# Tuning a nanobody against a bacterial putative transcriptional regulator

The target is a bacterial protein of the putative transcriptional regulator superfamily.

Target sequence: MHALPLPPERCPLARTAAILCDRWTPLILRDLARGLDRFSQLERSVRGISPKTLSTRLKQLEAAGLIRRIESDGSHRRYGLTPRGEALIPLIRAMRDYGRTWLTH

Starting nanobody, numbered sequentially rather than by an antibody scheme: EVQLVESGGGVVQPGRSLRLSCAASGFELEDFQMHWVRQAPGKGLEWIGNISDGEPPKYNPSLKSLVTISRDDSTNTLYLQMNSLRAEDTAIYYCARLVLIGYPAPNGYWGKGTLVTVSS

Predicted structure:
Amino acid sequence: MHALPLPPERCPLARTAAILCDRWTPLILRDLARGLDRFSQLERSVRGISPKTLSTRLKQLEAAGLIRRIESDGSHRRYGLTPRGEALIPLIRAMRDYGRTWLTH
Amino acid sequence: EVQLVESGGGVVQPGRSLRLSCAASGFELEDFQMHWVRQAPGKGLEWIGNISDGEPPKYNPSLKSLVTISRDDSTNTLYLQMNSLRAEDTAIYYCARLVLIGYPAPNGYWGKGTLVTVSS
Repeated sequence: MHALPLPPERCPLARTAAILCDRWTPLILRDLARGLDRFSQLERSVRGISPKTLSTRLKQLEAAGLIRRIESDGSHRRYGLTPRGEALIPLIRAMRDYGRTWLTH
Repeated sequence: EVQLVESGGGVVQPGRSLRLSCAASGFELEDFQMHWVRQAPGKGLEWIGNISDGEPPKYNPSLKSLVTISRDDSTNTLYLQMNSLRAEDTAIYYCARLVLIGYPAPNGYWGKGTLVTVSS
């Protein structure tokens, strides 16, 4: 007899979706992997995000262990993906590939 | 598993050009900022430049006129074109996917390097 399905709150897919299924998180992680690692760079590249929303998302991603704040030699913070955060990039690529094929005009 | 393998090094005469390759596996180059870095004998690491999707390559100002970085996403291969090579360009050349977890320490995934020797 096979084990019963996991409840939704323990489901690996549902838990991953809780991280990625908001408008901003996949875009922020994508741009970090592309080397846009300062707040001002992310604010410009993630079009339409407010500074408050960006700040909140970065704090949430840091608390989840997906990014790390790096103290730099200047007045501005830099952010980097952790190994856990980097592991999400193939999923984000798959999301982009779907959009390229099916969600363009 | 992330792997980076440089090739194309060797002994070349001054004034010649050389193109280095970096074959990537375990990830797509298009998704990450990629760097070329070199280390001359007895010297520290010298950043050559980087490339990211959606932006022109960026270069160390002292090398800008001598090098070109490009990428072929269909073969997942990064290139470094070097022109007018000089003896001071003798170095081990690395490609890297850098992780900025501990500035200024160099972190990330590195190839084992390819040696370029510029000698008459």

All structures and binding effects here are computed, not measured.

## D31->Y and Q33->Y

In the nanobody's CDR1 loop, D31 touches target I89 and forms salt bridges with R93 and R96. Binder Q33 makes a backbone hydrogen bond with target A33 and rests against R34 and G35. With tyrosine at both positions, does the design gain or lose affinity?

It is predicted to lose heavily, and no reliable binding mode emerges. Lost charge pairing, added bulk or both could be responsible.

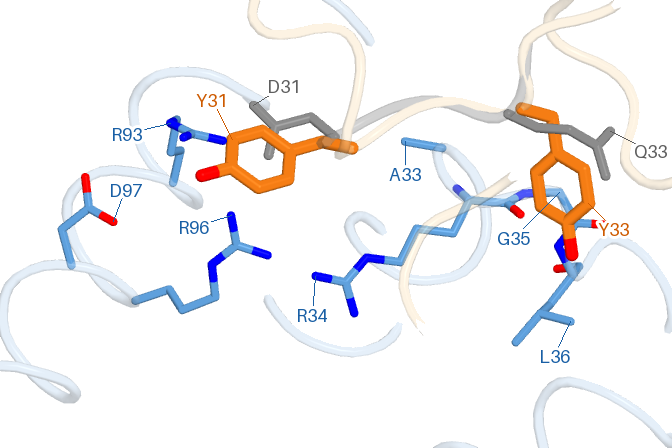
D31->Y and Q33->Y overlaid on the earlier pose near target A33, R93 and R96, with old side chains gray, new ones orange and target residues blue. Each close-up shows one of several predicted models, with close polar atoms joined by dashes; some don't hold up in repeat predictions, and the text doesn't count them.

## E28->S, I101->D and Y109->H

Binder E28 lies against target R93. In CDR3, I101 grazes target I70 and L81, and binder Y109 grazes target E86. Should this design be considered a gain in binding?

No, predicted binding falls. S28 hydrogen-bonds to target R93, D101 brushes target I70 and R78, and H109 makes no lasting contact. Placing a charge beside hydrophobic I70 may be part of the cost.

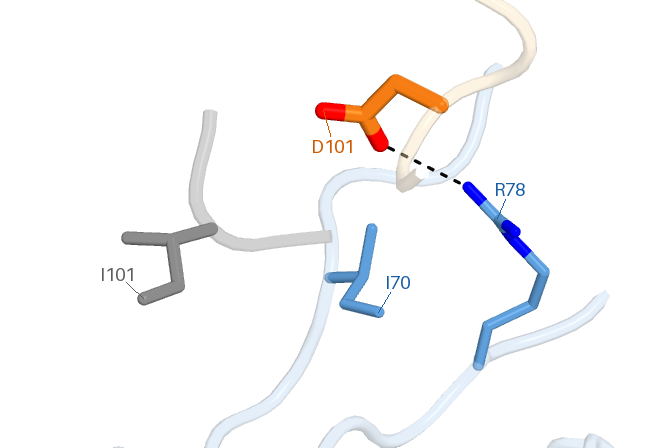
I101->D near target I70 and R78, with the parent overlaid on the new pose.

## E30->Q and D31->I

Binder E30 forms salt bridges with target R93, R96 and R100, and its neighbor D31 shares R93 and R96. With both acids replaced, would you call the result stronger or weaker?

Much weaker, by prediction, with no dependable placement. Neither new side chain is charged, which suggests that this arginine-rich helix needs acidic partners.

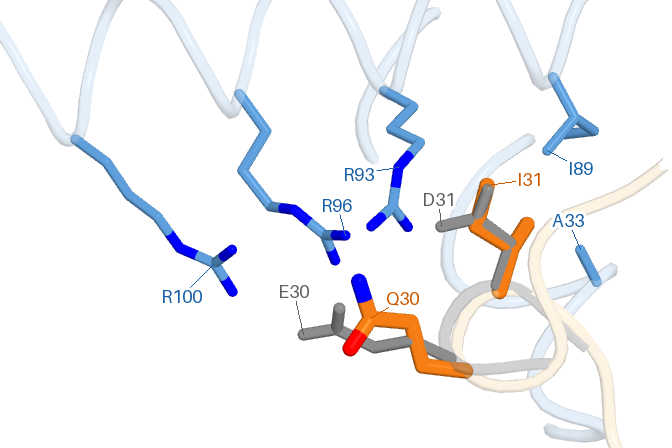
E30->Q and D31->I overlaid on the earlier pose beside target R93, R96 and R100.

## E28->W and Q33->H

Binder E28 leans on target R93, while binder Q33 follows the target from A33 to G35. Do rings at these positions raise or lower affinity?

Predicted affinity drops sharply, and the arrangement of the complex becomes uncertain. Either ring may fit poorly where a flexible polar chain sat.

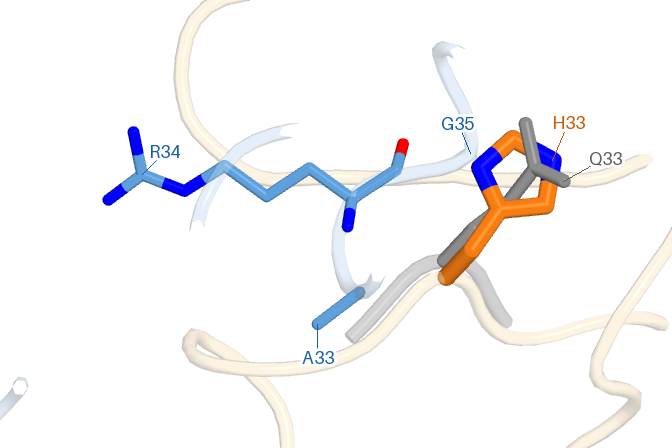
Q33->H beside target A33, R34 and G35.

## F32->Y, Q33->F and S52->F

Binder F32 sits against target A33 and I89, binder Q33 bonds to the target backbone at A33, and S52 in CDR2 does so at R34. Do these aromatic replacements count as a gain in binding?

No, modelled binding weakens. The nanobody shifts: Y32 meets target E86 and P90, F33 meets target R30, A33 and R34, and F52 meets target I89 and R93. Those backbone bonds vanish, as does the bridge from binder E30 to target R96, so the rings probably do not fit the original arrangement.

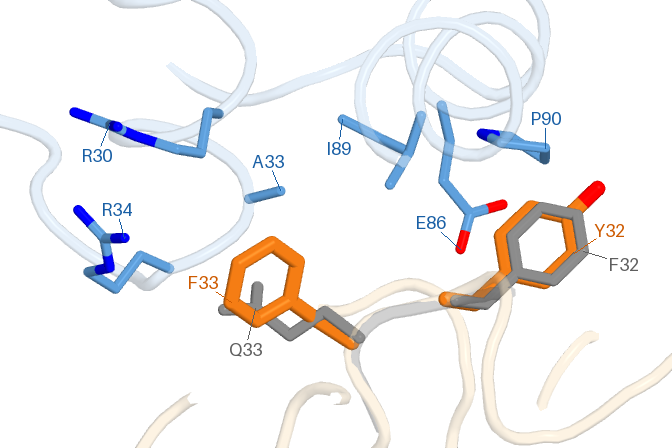
F32->Y and Q33->F near target R30, A33, E86 and P90, with the parent overlaid on the new pose.

## F32->Y and Q33->F

This design keeps binder S52 and replaces only F32, against target A33 and I89, and its neighbor Q33, along target A33 to G35. Is it stronger or weaker than the parent, still the starting nanobody?

Far weaker in the prediction, with no settled pose. S52->F apparently softens the damage in the previous design, perhaps by supporting the shifted arrangement.

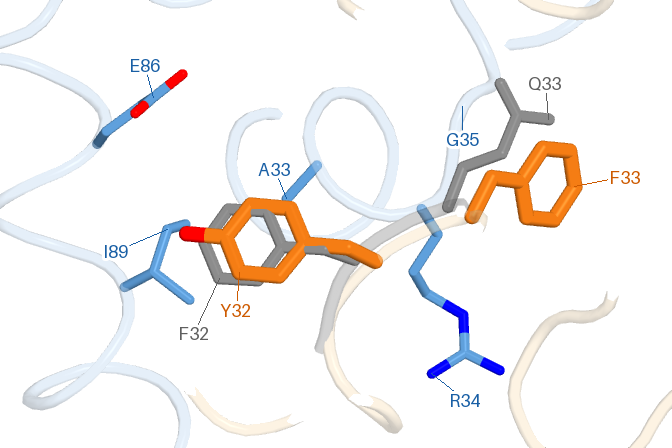
F32->Y and Q33->F beside target A33, R34, E86 and I89.

## D31->N and E55->S

Binder D31 pairs with target R93 and R96, whereas E55 in CDR2 only skims target L36. Does neutralizing both gain or lose affinity?

The computed loss is large, and no trustworthy complex results. Asparagine keeps roughly the shape of aspartate, so the charge at position 31 probably matters, though E55->S could contribute.

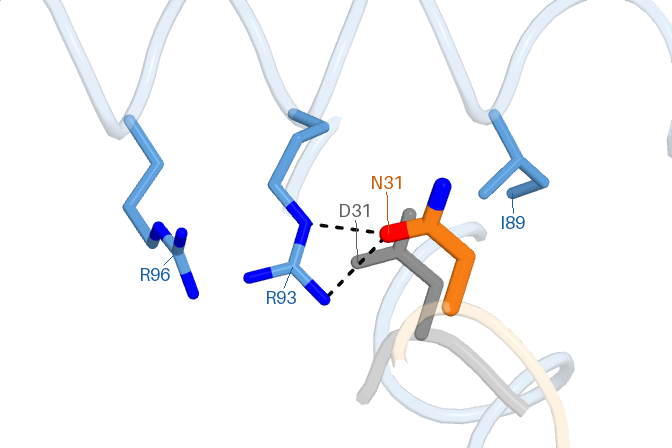
D31->N beside target I89, R93 and R96.

## F32->Y, L100->G and Y103->E

Binder F32 contacts target A33 and I89. In CDR3, L100 rests on target I70, and binder Y103 brushes target I70 and R78. Should we expect a gain in binding?

No, predicted binding is about the same, and the parent stays. Y32 keeps the old contacts, G100 only grazes target D37 and R78, and E103 has no steady partner. Tyrosine seems tolerable at 32, pointing to Q33->F as the likelier problem in the earlier pair.

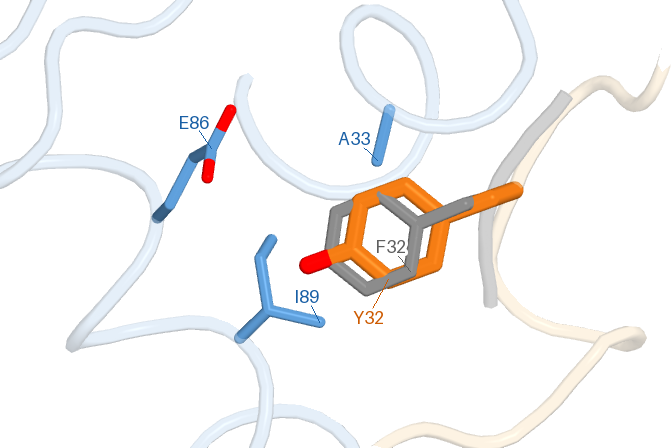
F32->Y beside target A33, E86 and I89.

## Q33->P, D53->E and V99->N

Binder Q33 bonds to the backbone of target A33, binder D53 forms a salt bridge with target R34, and binder V99 lightly touches target L81 and E86. Would these replacements make a stronger or weaker binder?

A far weaker one is predicted, with no clear docking position. Proline lacks a backbone amide hydrogen and restricts the loop, so it plausibly disrupts the pairing with target A33, although its effect is not isolated.

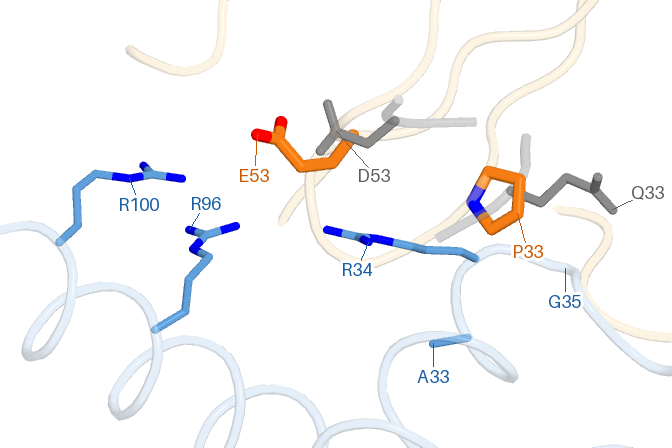
Q33->P and D53->E with target A33, R34, R96 and R100.

## F32->Y, S52->I and I101->P

Binder F32 lies on target A33 and I89, binder S52 bonds to the backbone of target R34, and binder I101 skims target I70 and L81. Does affinity rise or fall?

It is predicted to fall steeply, leaving the pose unresolved. Isoleucine cannot supply serine's hydroxyl, and proline may also distort CDR3.

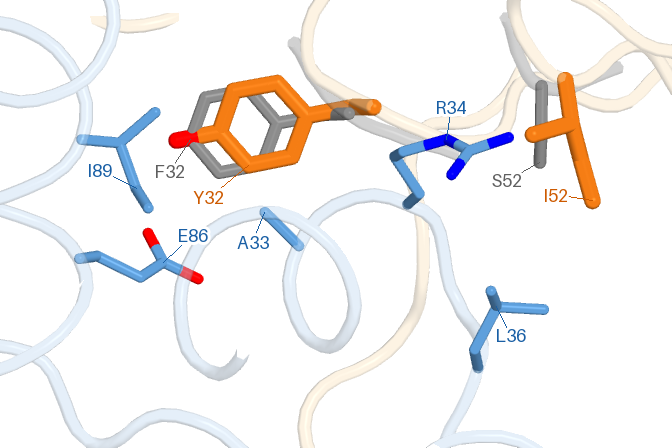
F32->Y and S52->I near target A33, R34, L36 and I89.

## E28->D, Q33->F and L100->G

Binder E28, Q33 and L100 rest against target R93, the A33 to G35 stretch and I70, respectively. Is this a gain-of-binding design?

No, computed binding is much poorer, and the nanobody cannot be placed reliably. Suspicion again falls on position 33, where a rigid ring may hinder the close approach of the backbones.

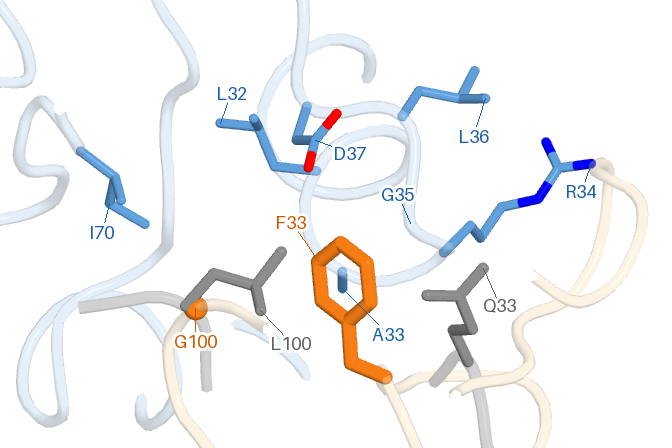
Q33->F and L100->G near target A33, R34, G35 and I70.

## D53->E and G102->N

In CDR2, D53 makes a salt bridge with target R34, while G102 in CDR3 has no steady contact. Would you call this design stronger or weaker?

Stronger, by prediction, and it becomes the parent. E53 lies against target R34 without the salt bridge, N102 finds no lasting partner, and binder E28 gains a bridge to target R93. The longer acid may let the loops settle better, but the contacts do not clearly explain the gain.

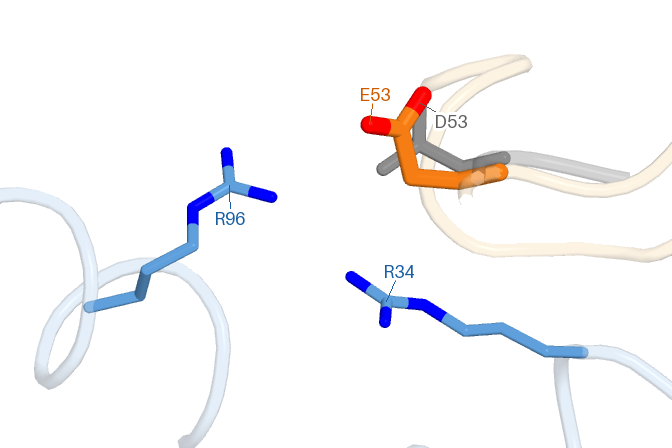
D53->E with target R34 and R96.

## L100->G, N102->G and G108->D

In the new parent, L100 presses on target R68 and I70, while binder N102 and G108 have no steady contacts. Does this CDR3, with glycine restored at 102, gain or lose affinity?

It gains a great deal of predicted affinity, and the design becomes the parent. G100 only brushes target I70 and R78, and G102 and D108 hold no stable contacts. Elsewhere, binder V99 reaches target G80, binder Y103 reaches target E71, and binder N107 hydrogen-bonds to the backbone of target L81. The loop seems to reseat itself. L100->G also appears in earlier neutral and losing designs, so it cannot take the credit alone.

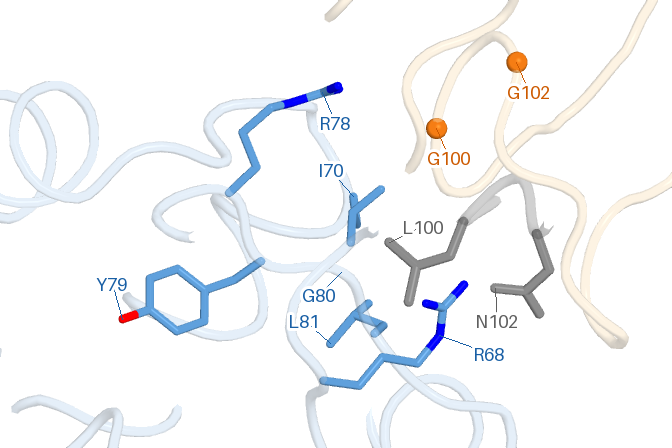
L100->G and N102->G near target R68, I70, R78, G80 and L81.

## F32->L, R97->E and Y109->N

Binder F32 now touches target A33, E86 and I89. Binder R97 forms a salt bridge with that same E86, which binder Y109 grazes. Should these replacements be considered a gain?

No, a large loss of binding is predicted, with no convincing pose. The charge reversal at 97 probably repels target E86, and leucine may fill the ring's space poorly.

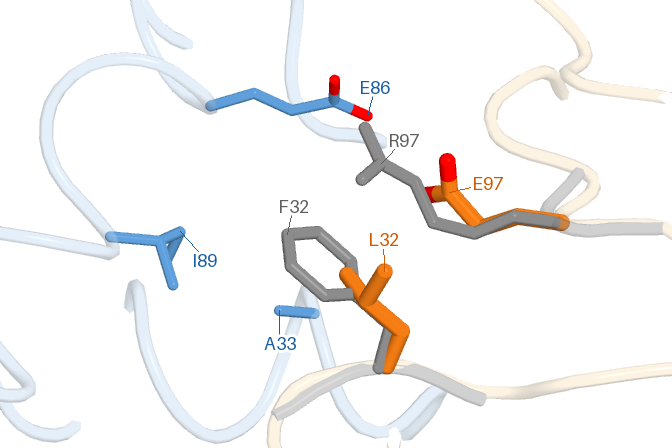
F32->L and R97->E overlaid on the earlier pose beside target A33, E86 and I89.

## E28->Q and Y103->W

Binder E28 rests on target R93. Binder Y103 lies across target I70, E71 and S72 and hydrogen-bonds to the backbone of D73. Is the result stronger or weaker?

Neither: predicted binding is comparable, and the parent stays. Q28 still touches target R93, while W103 covers the same patch and bonds to the backbone of target E71 instead. Each replacement seems able to do its predecessor's job.

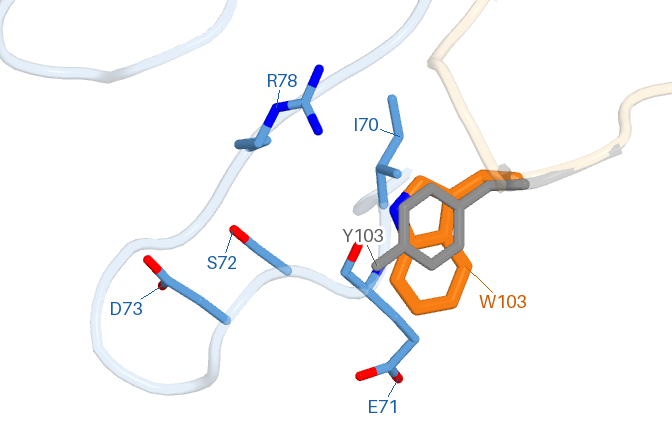
Y103->W beside target I70, E71, S72 and D73.

## S52->T and A105->I

Binder S52 hydrogen-bonds to the backbone of target R34, and A105 in CDR3 just reaches target R68. Do branched side chains here gain or lose affinity?

They lose much of the predicted affinity. T52 touches target R34 without the hydrogen bond, and I105 meets target I70. Binder E53 trades packing on target R34 for a backbone hydrogen bond, binder E30 loses its bridge to target R93, and binder F32 leaves target E86. Extra bulk at either site may nudge the interface out of alignment.

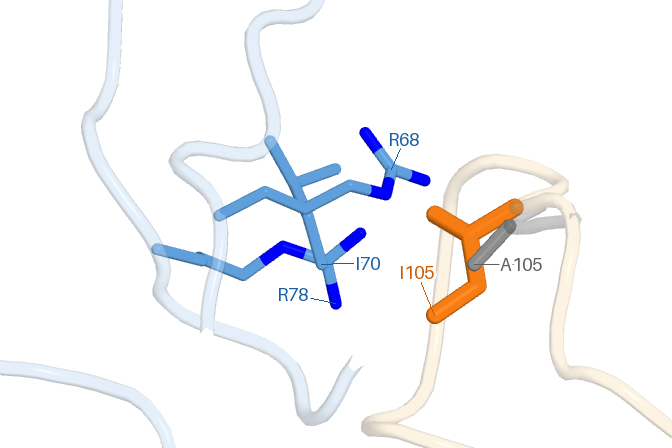
A105->I near target R68, I70 and R78, with the parent overlaid on the new pose.

## F32->Y and Q33->F on the current parent

Binder F32 contacts target A33, E86 and I89, and binder Q33 still follows target A33 to G35. With CDR2 and CDR3 altered, does this pair now count as a gain in binding?

No, modelled binding again drops steeply, with no well-defined complex. The changes elsewhere apparently do not make room for it.

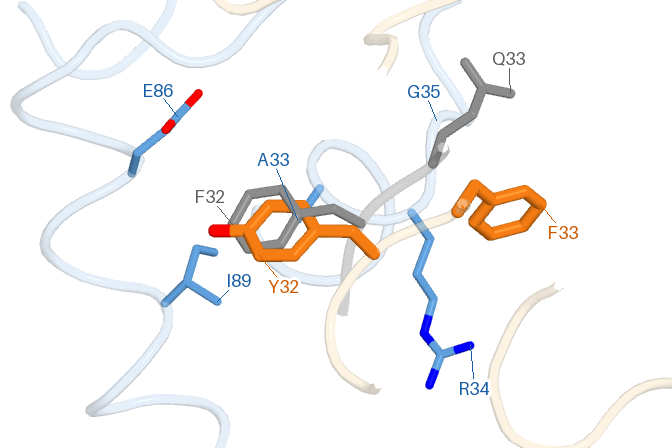
F32->Y and Q33->F with target A33, R34, G35, E86 and I89.

## The design with D53->E, L100->G and G108->D

The best design carries these replacements and is predicted to bind far better than the start, through a confidently modelled interface.

Final sequence: EVQLVESGGGVVQPGRSLRLSCAASGFELEDFQMHWVRQAPGKGLEWIGNISEGEPPKYNPSLKSLVTISRDDSTNTLYLQMNSLRAEDTAIYYCARLVGIGYPAPNDYWGKGTLVTVSS

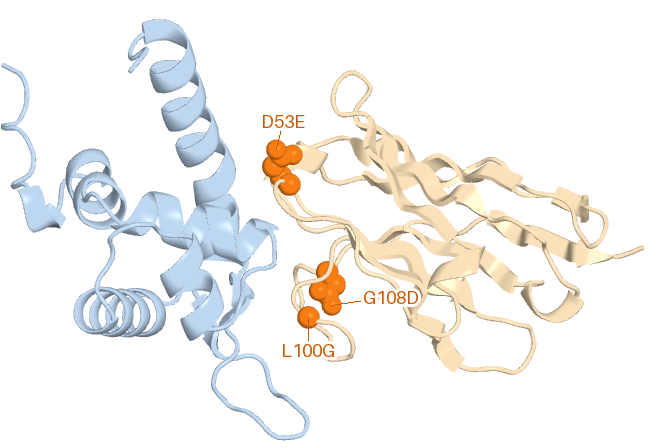
The final complex, with the target pale blue, the binder pale orange and side chains that differ from the start as orange spheres.

The predictions favor acids at binder positions 30 and 31, facing target R93 and R96, and arginine at 97, facing target E86. They favor an aromatic ring at 32 against target A33 and I89. Around target R34, they prefer glutamine at 33, a small serine at 52 and probably glutamate at 53.

In CDR3, they favor glycine at 100 together with aspartate at 108. In that setting, binder V99 and a hydrogen-bonding aromatic at 103 cover target I70, while binder N107 bonds to target L81 and E86.

They disfavor neutralizing 30 and 31, reversing the charge at 97, putting a ring at 33 and enlarging 52. Because the replacements come in groups, each of these preferences remains an inference.